Client: This site mixes acidic side chains with exposed aliphatic and aromatic ones. How does a nanobody cover the greasy parts without burying unpaired charges? The target is a thioredoxin-like fold domain-containing protein from Candidatus Saccharibacteria.

Target sequence: MRAVVIYKERSDHAREVDDYMRDYTRQTGKRLEVIDPDSRDGADFCRVYDVVEYPTILALSDDGQVLKQWRGRPLPVIGQVGYYG

Starting nanobody: DVQLVESGGGLVQAGGSLRLSCAASGFTFSKSVMYWGRQAPGKGREWVSGITNGNKILAYASSVKGRFTISRDNAKNTLYLQMNNLKPEDTALYYCARMEPDFRSGRLRILYHWGQGTQVTVSS

Predicted starting complex, target first:
């Protein structure tokens, strides 16, 4: 399992997500994987996984199935995401 | 190894129909996100439609919406594309693909596995 965050680094939500990722690593010892939806591969990912709102956090199985999704704000409690990541 | 073998292409007159098939092997088909793409002569690859492992249909390209239908049969490891009311602009090499996200390089990469394709030619 892995947890990923999809957000735009040049956005009004970027600081909140950056702070969240720092806190996530501090509390869990784990790192959220980042997907840039404006990158070529990130745009394809968002199309396939139906990601239309930012920020979005996905929990993925090893074969890429969506196990859990948290769309938009507020960002989920870190412990909920840390279970997957 | 992943293998994807497309079939069902051919020559058809405008307004006609074709059903494409994609036989899959070398991976767990029932757990994979699959899609159809096409490439017209002298153009880049165009995404047509996708389908999740849960049979949720991902968006169709606007140029084919209402005319094409994606489906899958997990028992037969086969992906389908039903193409109705075909137009000359639908002429292309049609290929199926498996899309696998890969994070091993420290950032997202998409690993595509695709077949050789099947030619669809629509005459006016």
């Amino acid at each position: 399992m892995r947890a990923v965050v999809i957000y735009k680094e040049r956005s009004d939500h970027a600081r909140e997500v950056d702070d969240y990722m720092r806190d996530y690593t501090r509390q869990t010892g784990k790192r959220l994987e980042v997907i840039d939806p404006d990158s070529r591969d990130g745009a394809d990912f968002c199309r396939v996984y139906d990601v239309v709102e930012y920020p979005t956090i996905l929990a993925l199985s090893d074969d890429g199935q969506v196990l859990k999704q948290w769309r938009g704000r507020p960002l989920p409690v870190i412990g909920q995401v840390g279970y997957y990541g | 190894d992943v293998q994807l073998v497309e079939s069902g292409g051919g020559l058809v007159q405008a307004g006609g129909s074709l059903r494409l098939s994609c036989a899959a092997s070398g991976f767990t088909f029932s757990k994979s996100v699959m899609y159809w793409g096409r490439q017209a002569p002298g153009k880049g690859r165009e995404w047509v439609s996708g389908i999740t492992n849960g049979n949720k249909i991902l968006a169709y390209a606007s140029s084919v919406k209402g005319r094409f239908t994606i489906s899958r049969d997990n028992a037969k490891n086969t992906l389908y594309l039903q193409m109705n009311n075909l137009k000359p602009e639908d002429t292309a090499l049609y290929y199926c693909a498996r899309m696998e996200p890969d994070f091993r390089s420290g950032r997202l990469r998409i690993l595509y596995h695709w077949g050789q394709g099947t030619q669809v030619t629509v005459s006016s």

Consultant: The structures and binding outcomes here are all computed, with no measurements behind them. Numbering runs sequentially along each chain rather than by an antibody scheme. Each mutant builds on the running best, initially the starting nanobody.

Client: In CDR3, M99 rests against target D44 and V48. True or false: M99->R would outperform the running best.

Consultant: False, it is predicted to underperform, so methionine stays. No reliable bound arrangement emerges. Arginine might suit the target's aspartate, but its charge probably fits poorly beside the valine.

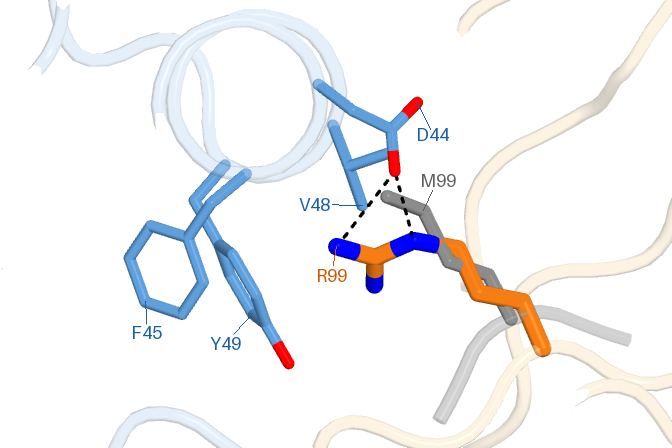
M99->R near target D44, F45, V48 and Y49, with the old side chain gray, the new one orange and target residues blue. Dashes in these pictures mark polar contacts in a single prediction; the description keeps to bonds found in a majority of the models.

Client: F103 lies against target R2, V4, E33 and I35, while R109 grazes target D41. Does F103->R with R109->F do anything to binding?

Consultant: Yes, it greatly weakens predicted binding, and both are dropped. The nanobody has no convincing placement. Replacing a ring on nonpolar strand residues with a charge near target R2 could be costly, though either change may be responsible.

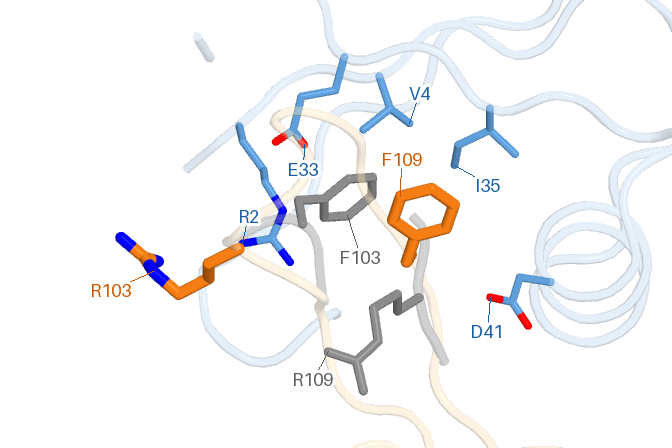
F103->R and R109->F with target R2, V4, E33, I35 and D41.

Client: P101 in CDR3 touches target F45. Is the P101->F mutant a stronger binder than the running best?

Consultant: Yes, it is predicted stronger and becomes the running best. The ring reaches target Y49 as well as F45. The nanobody shifts, bringing T52 to target Q65 and L58 to target Y49, while V33 leaves target V48 and K56 loses its salt bridge to target D50. Broader aromatic packing plausibly outweighs those losses.

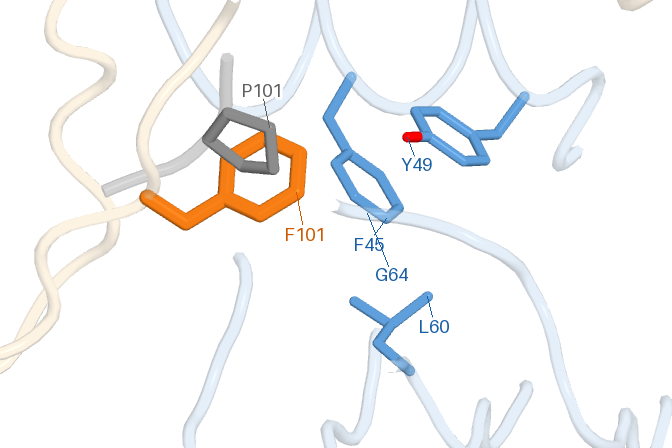
P101->F with target F45, Y49, L60 and G64.

Client: F103 covers the target's strand residues, and Y112 in CDR3 hydrogen-bonds to target D44. True or false: F103->Q with Y112->R would outperform the running best.

Consultant: False, it is expected to fall far short, and neither is kept. With no dependable pose, I can only suggest that losing one or both rings removes support that flexible polar side chains cannot replace.

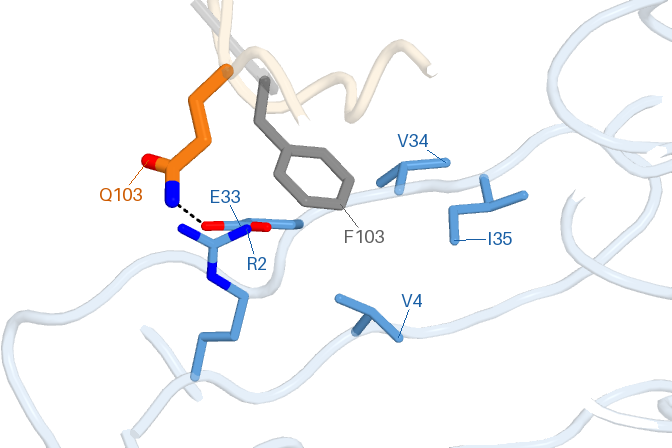
F103->Q with target R2, V4, E33, V34 and I35.

Client: F101 now sits against target F45 and Y49. Does F101->Y affect binding at all?

Consultant: Yes, modelled binding weakens sharply, so phenylalanine stays. One added hydroxyl leaves the complex without a trustworthy arrangement, perhaps because it would be buried with too little room or no hydrogen-bond partner.

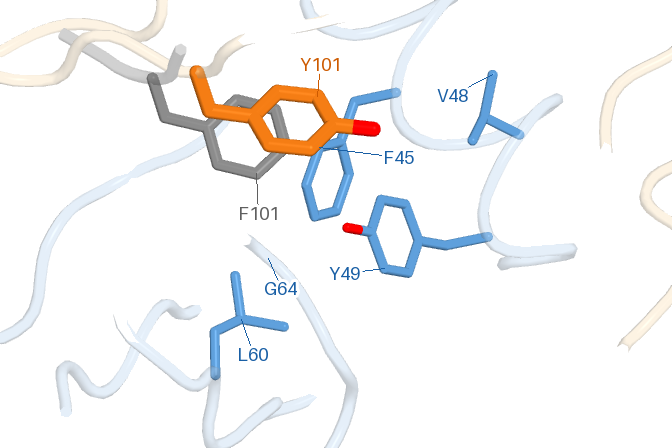
F101->Y with target F45, V48, Y49, L60 and G64.

Client: A59 in CDR2 contacts target D50. Is the A59->D mutant a stronger binder?

Consultant: No, it is predicted weaker, and alanine remains. The aspartate finds no lasting contact, T52 leaves target Q65, and L58 leaves target Y49. Repulsion from target D50 is a likely cause.

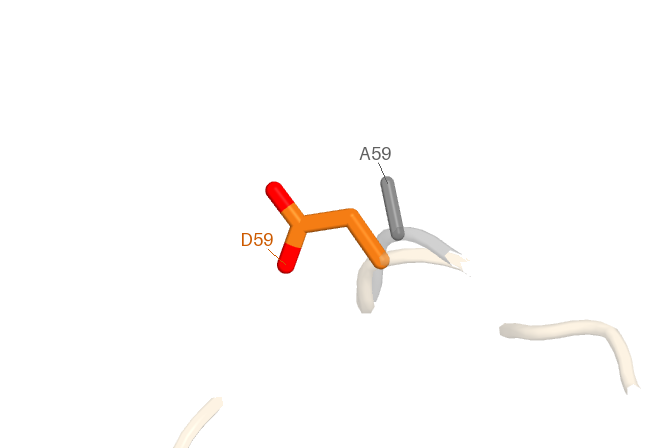
A59->D, with the old binder laid onto the new pose and no target residue close enough to draw.

Client: True or false: F103->Y, altering the ring that meets target R2, V4, E33 and I35, would outperform the running best.

Consultant: False, the two are predicted to tie, so F103 stays. Tyrosine trades target I35 for F45 and keeps the other partners. The pose shifts, with V33 gaining target V48 and framework W47 losing it, among other exchanges. This position apparently accommodates either ring.

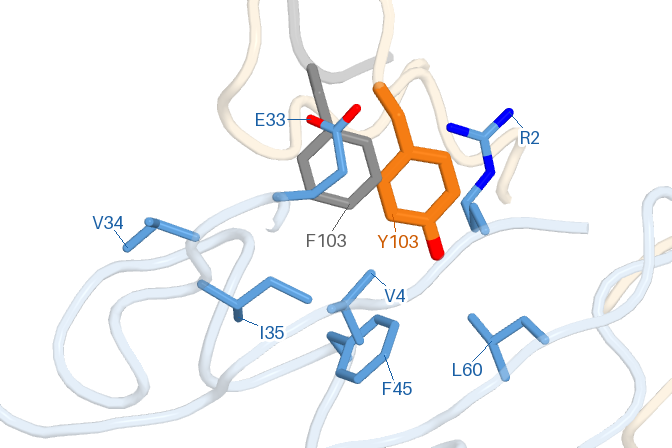
F103->Y with target R2, V4, E33, I35 and F45.

Client: K31 in CDR1 just brushes target D63, and L58 in CDR2 leans on target V48 and Y49. Does K31->R with L58->T do anything to binding?

Consultant: Yes, it strengthens computed binding, and both carry forward. R31 settles against target D63, while T58 has no persistent partner. V33 and T52 reach target Y49, T52 leaves target Q65, and N53 hydrogen-bonds to the backbone of target D63. Arginine may suit that acidic loop, and threonine may let CDR2 sit closer, but their contributions cannot be separated.

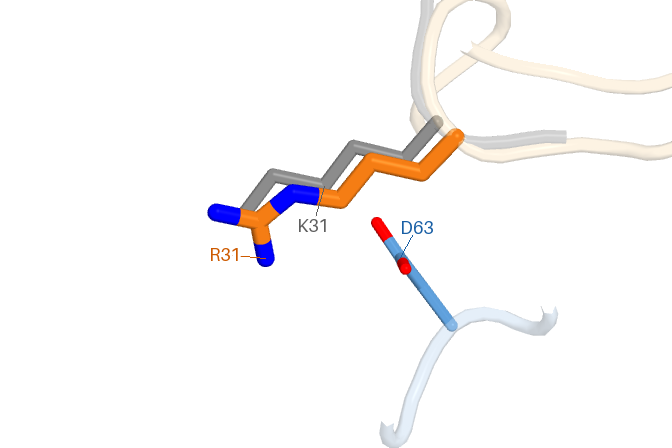
K31->R beside target D63, with the old binder laid onto the new pose.

Client: I110 in CDR3 touches target D41 and hydrogen-bonds to it through its own backbone. Is the I110->L mutant a stronger binder?

Consultant: No, it is predicted much weaker, so isoleucine stays. Leucine keeps those interactions and adds target D44, but M99 loses that same residue and V33 loses target Y49. Moving the side chain's branch point may displace its neighbours, though the contacts hardly explain so large a drop.

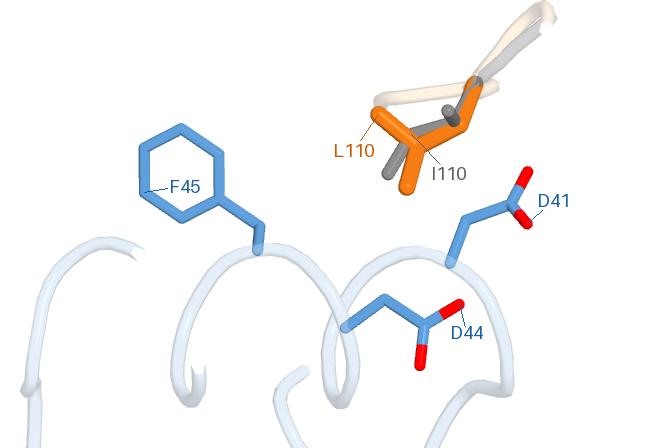
I110->L with target D41, D44 and F45.

Client: In CDR3, G106 makes a backbone-to-backbone hydrogen bond with target V34. R107 touches that valine and forms a salt bridge with target E9. True or false: G106->M with R107->D would outperform the running best.

Consultant: False, it is predicted to do far worse and is set aside. Neither new residue holds a contact, L108 loses its backbone bond to target V34, and F103 loses target I35. Aspartate may be repelled by target E9, and methionine may distort the loop. Either could undo the backbone pairing.

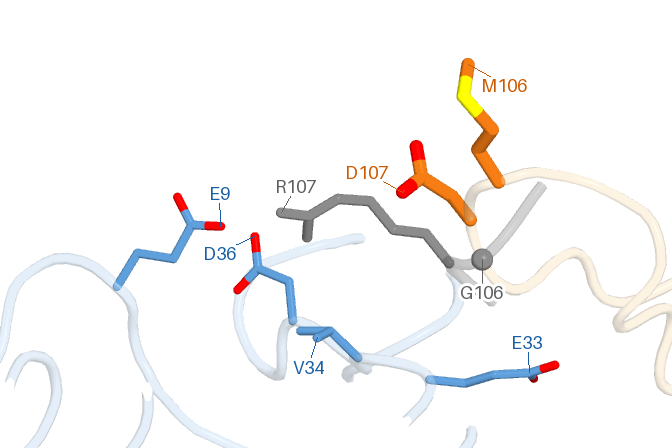
G106->M and R107->D with target E9, E33, V34 and D36.

Client: N53 in CDR2 hydrogen-bonds to the backbone of target D63. Does N53->P do anything to binding?

Consultant: Not really, it is predicted neutral, and the running best is unchanged. Proline rests against target D63, and that packing may offset the lost bond.

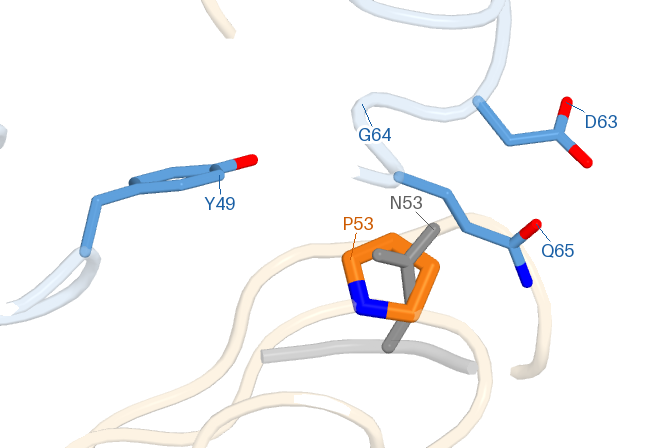
N53->P with target Y49, D63, G64 and Q65.

Client: T58 has no regular partner on the target. Is the T58->K mutant a stronger binder?

Consultant: No, it is modelled as equivalent, so threonine stays. N53 gains a hydrogen bond to target D63, but lysine itself engages nothing steadily, so its charge probably remains in solvent.

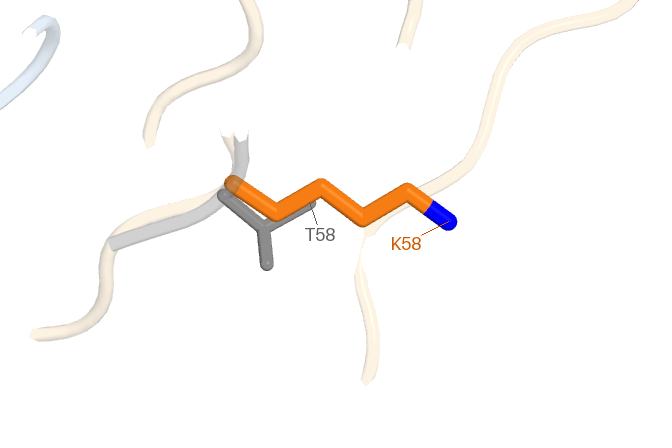
T58->K, with no target residue near enough to draw.

Client: V33 in CDR1 contacts target V48 and Y49, and N53 still bonds to the backbone of target D63. True or false: V33->A with N53->P would outperform the running best.

Consultant: True, it is predicted to, and both are adopted. A33 only skims target V48, P53 lies against target D63 and G64, and Y112 gains a hydrogen bond to target D41. Since proline alone is neutral, alanine appears to matter, by itself or together with proline. A smaller side chain may let the surrounding loops seat better.

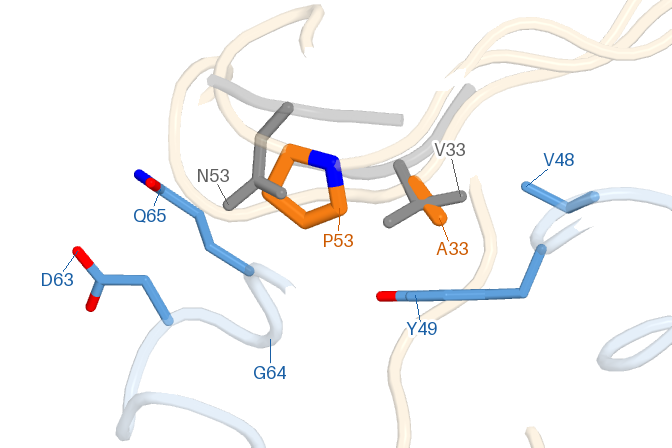
V33->A and N53->P with target V48, Y49, D63, G64 and Q65.

Client: G106 pairs its backbone with target V34. Does G106->A affect binding at all?

Consultant: Yes, expected binding falls steeply, so glycine stays. Alanine scarcely reaches target V34, and both R107's packing and L108's backbone bond there disappear. The loop probably needs a backbone shape or close approach that even a methyl group obstructs.

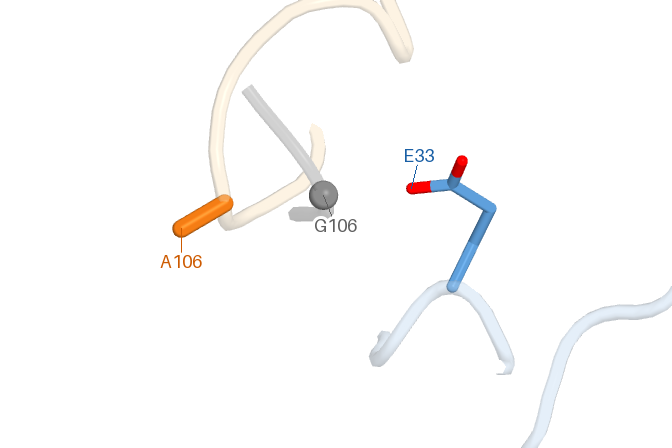
G106->A beside target E33.

Client: In CDR2, T52 meets target V48 and Y49, while G54 grazes target Q65. Is the mutant with T52->L and G54->T a stronger binder?

Consultant: No, it is predicted far weaker, and both are dropped. L52 keeps the same partners and T54 hydrogen-bonds to target Q65, but P53 loses target G64 and Y112 loses its bond to target D41. Extra bulk at either position may unseat the nanobody despite the new bond.

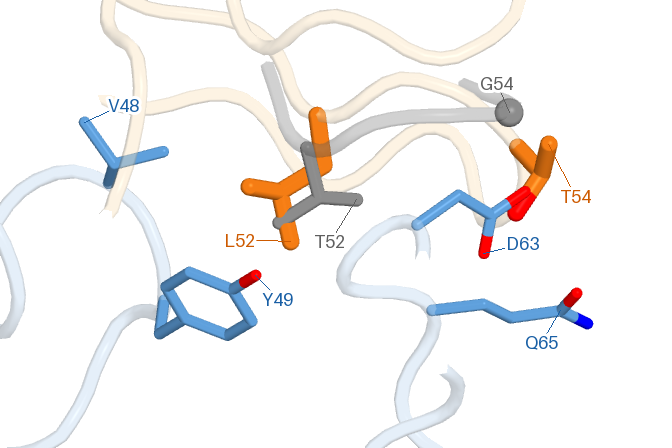
T52->L and G54->T with target V48, Y49, D63 and Q65.

Client: K56 in CDR2 makes only glancing contact with target Q65. True or false: K56->R would outperform the running best.

Consultant: False, the prediction is a tie, and lysine remains. Arginine finds no stable partner, suggesting that this side chain contributes little in the present pose.

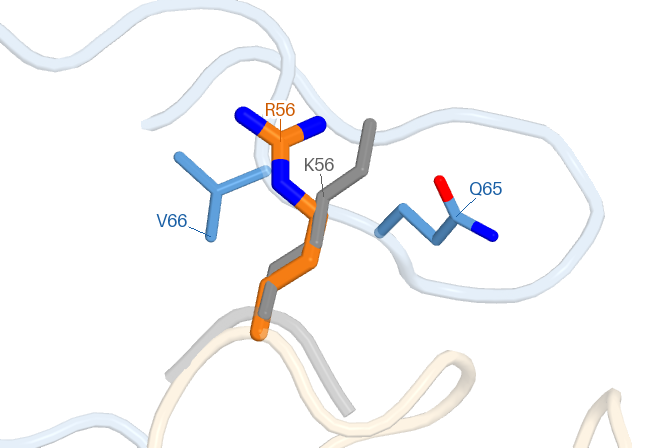
K56->R with target Q65 and V66.

Client: N55 in CDR2 has no consistent target contact. Does N55->G do anything to binding?

Consultant: Yes, it strengthens predicted binding and is kept. Glycine has no consistent contact either, and T52 loses target V48, so contacts do not explain the gain. Glycine might ease the CDR2 turn.

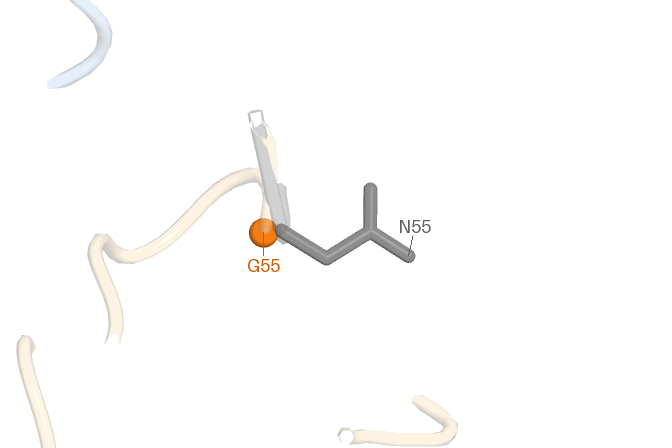
N55->G, with no target residue close enough to draw.

Client: Which design comes out best overall?

Consultant: The one carrying K31->R, V33->A, N53->P, N55->G, L58->T and P101->F. It is predicted to bind far better than the start, with a confidently modelled interface.

Final sequence: DVQLVESGGGLVQAGGSLRLSCAASGFTFSRSAMYWGRQAPGKGREWVSGITPGGKITAYASSVKGRFTISRDNAKNTLYLQMNNLKPEDTALYYCARMEFDFRSGRLRILYHWGQGTQVTVSS

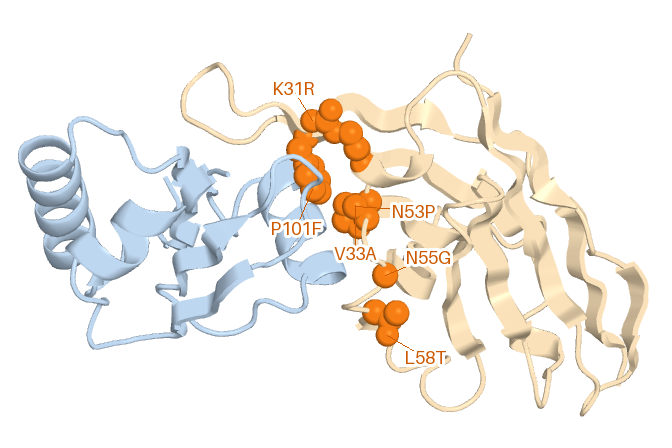
The final complex, with the target pale blue, the binder pale orange and side chains that differ from the start as orange spheres.

Client: So what does this target want from a binder?

Consultant: The predictions favor a closely fitted, largely nonpolar CDR3: phenylalanine at 101 against target F45 and Y49, phenylalanine or tyrosine at 103 over the strands, methionine at 99 against target D44 and V48, and isoleucine at 110. G106 and L108 pair their backbones with target V34.

Around that core, the modelled acids have polar partners. R107 pairs with target E9, R31 with target D63, and Y112 hydrogen-bonds to target D41 and D44. In CDR2, T52 and I57 cover target Y49 while P53 meets the target's acidic loop. The favored combination also has small residues at binder positions 33 and 55, while 56 and 58 show some tolerance.

The predictions argue against arginine at binder position 99, an acid at 59, and enlarging 52 and 54 together. They also warn against changes that look conservative in the core: a hydroxyl on F101, a methyl on G106 or a shifted branch on I110.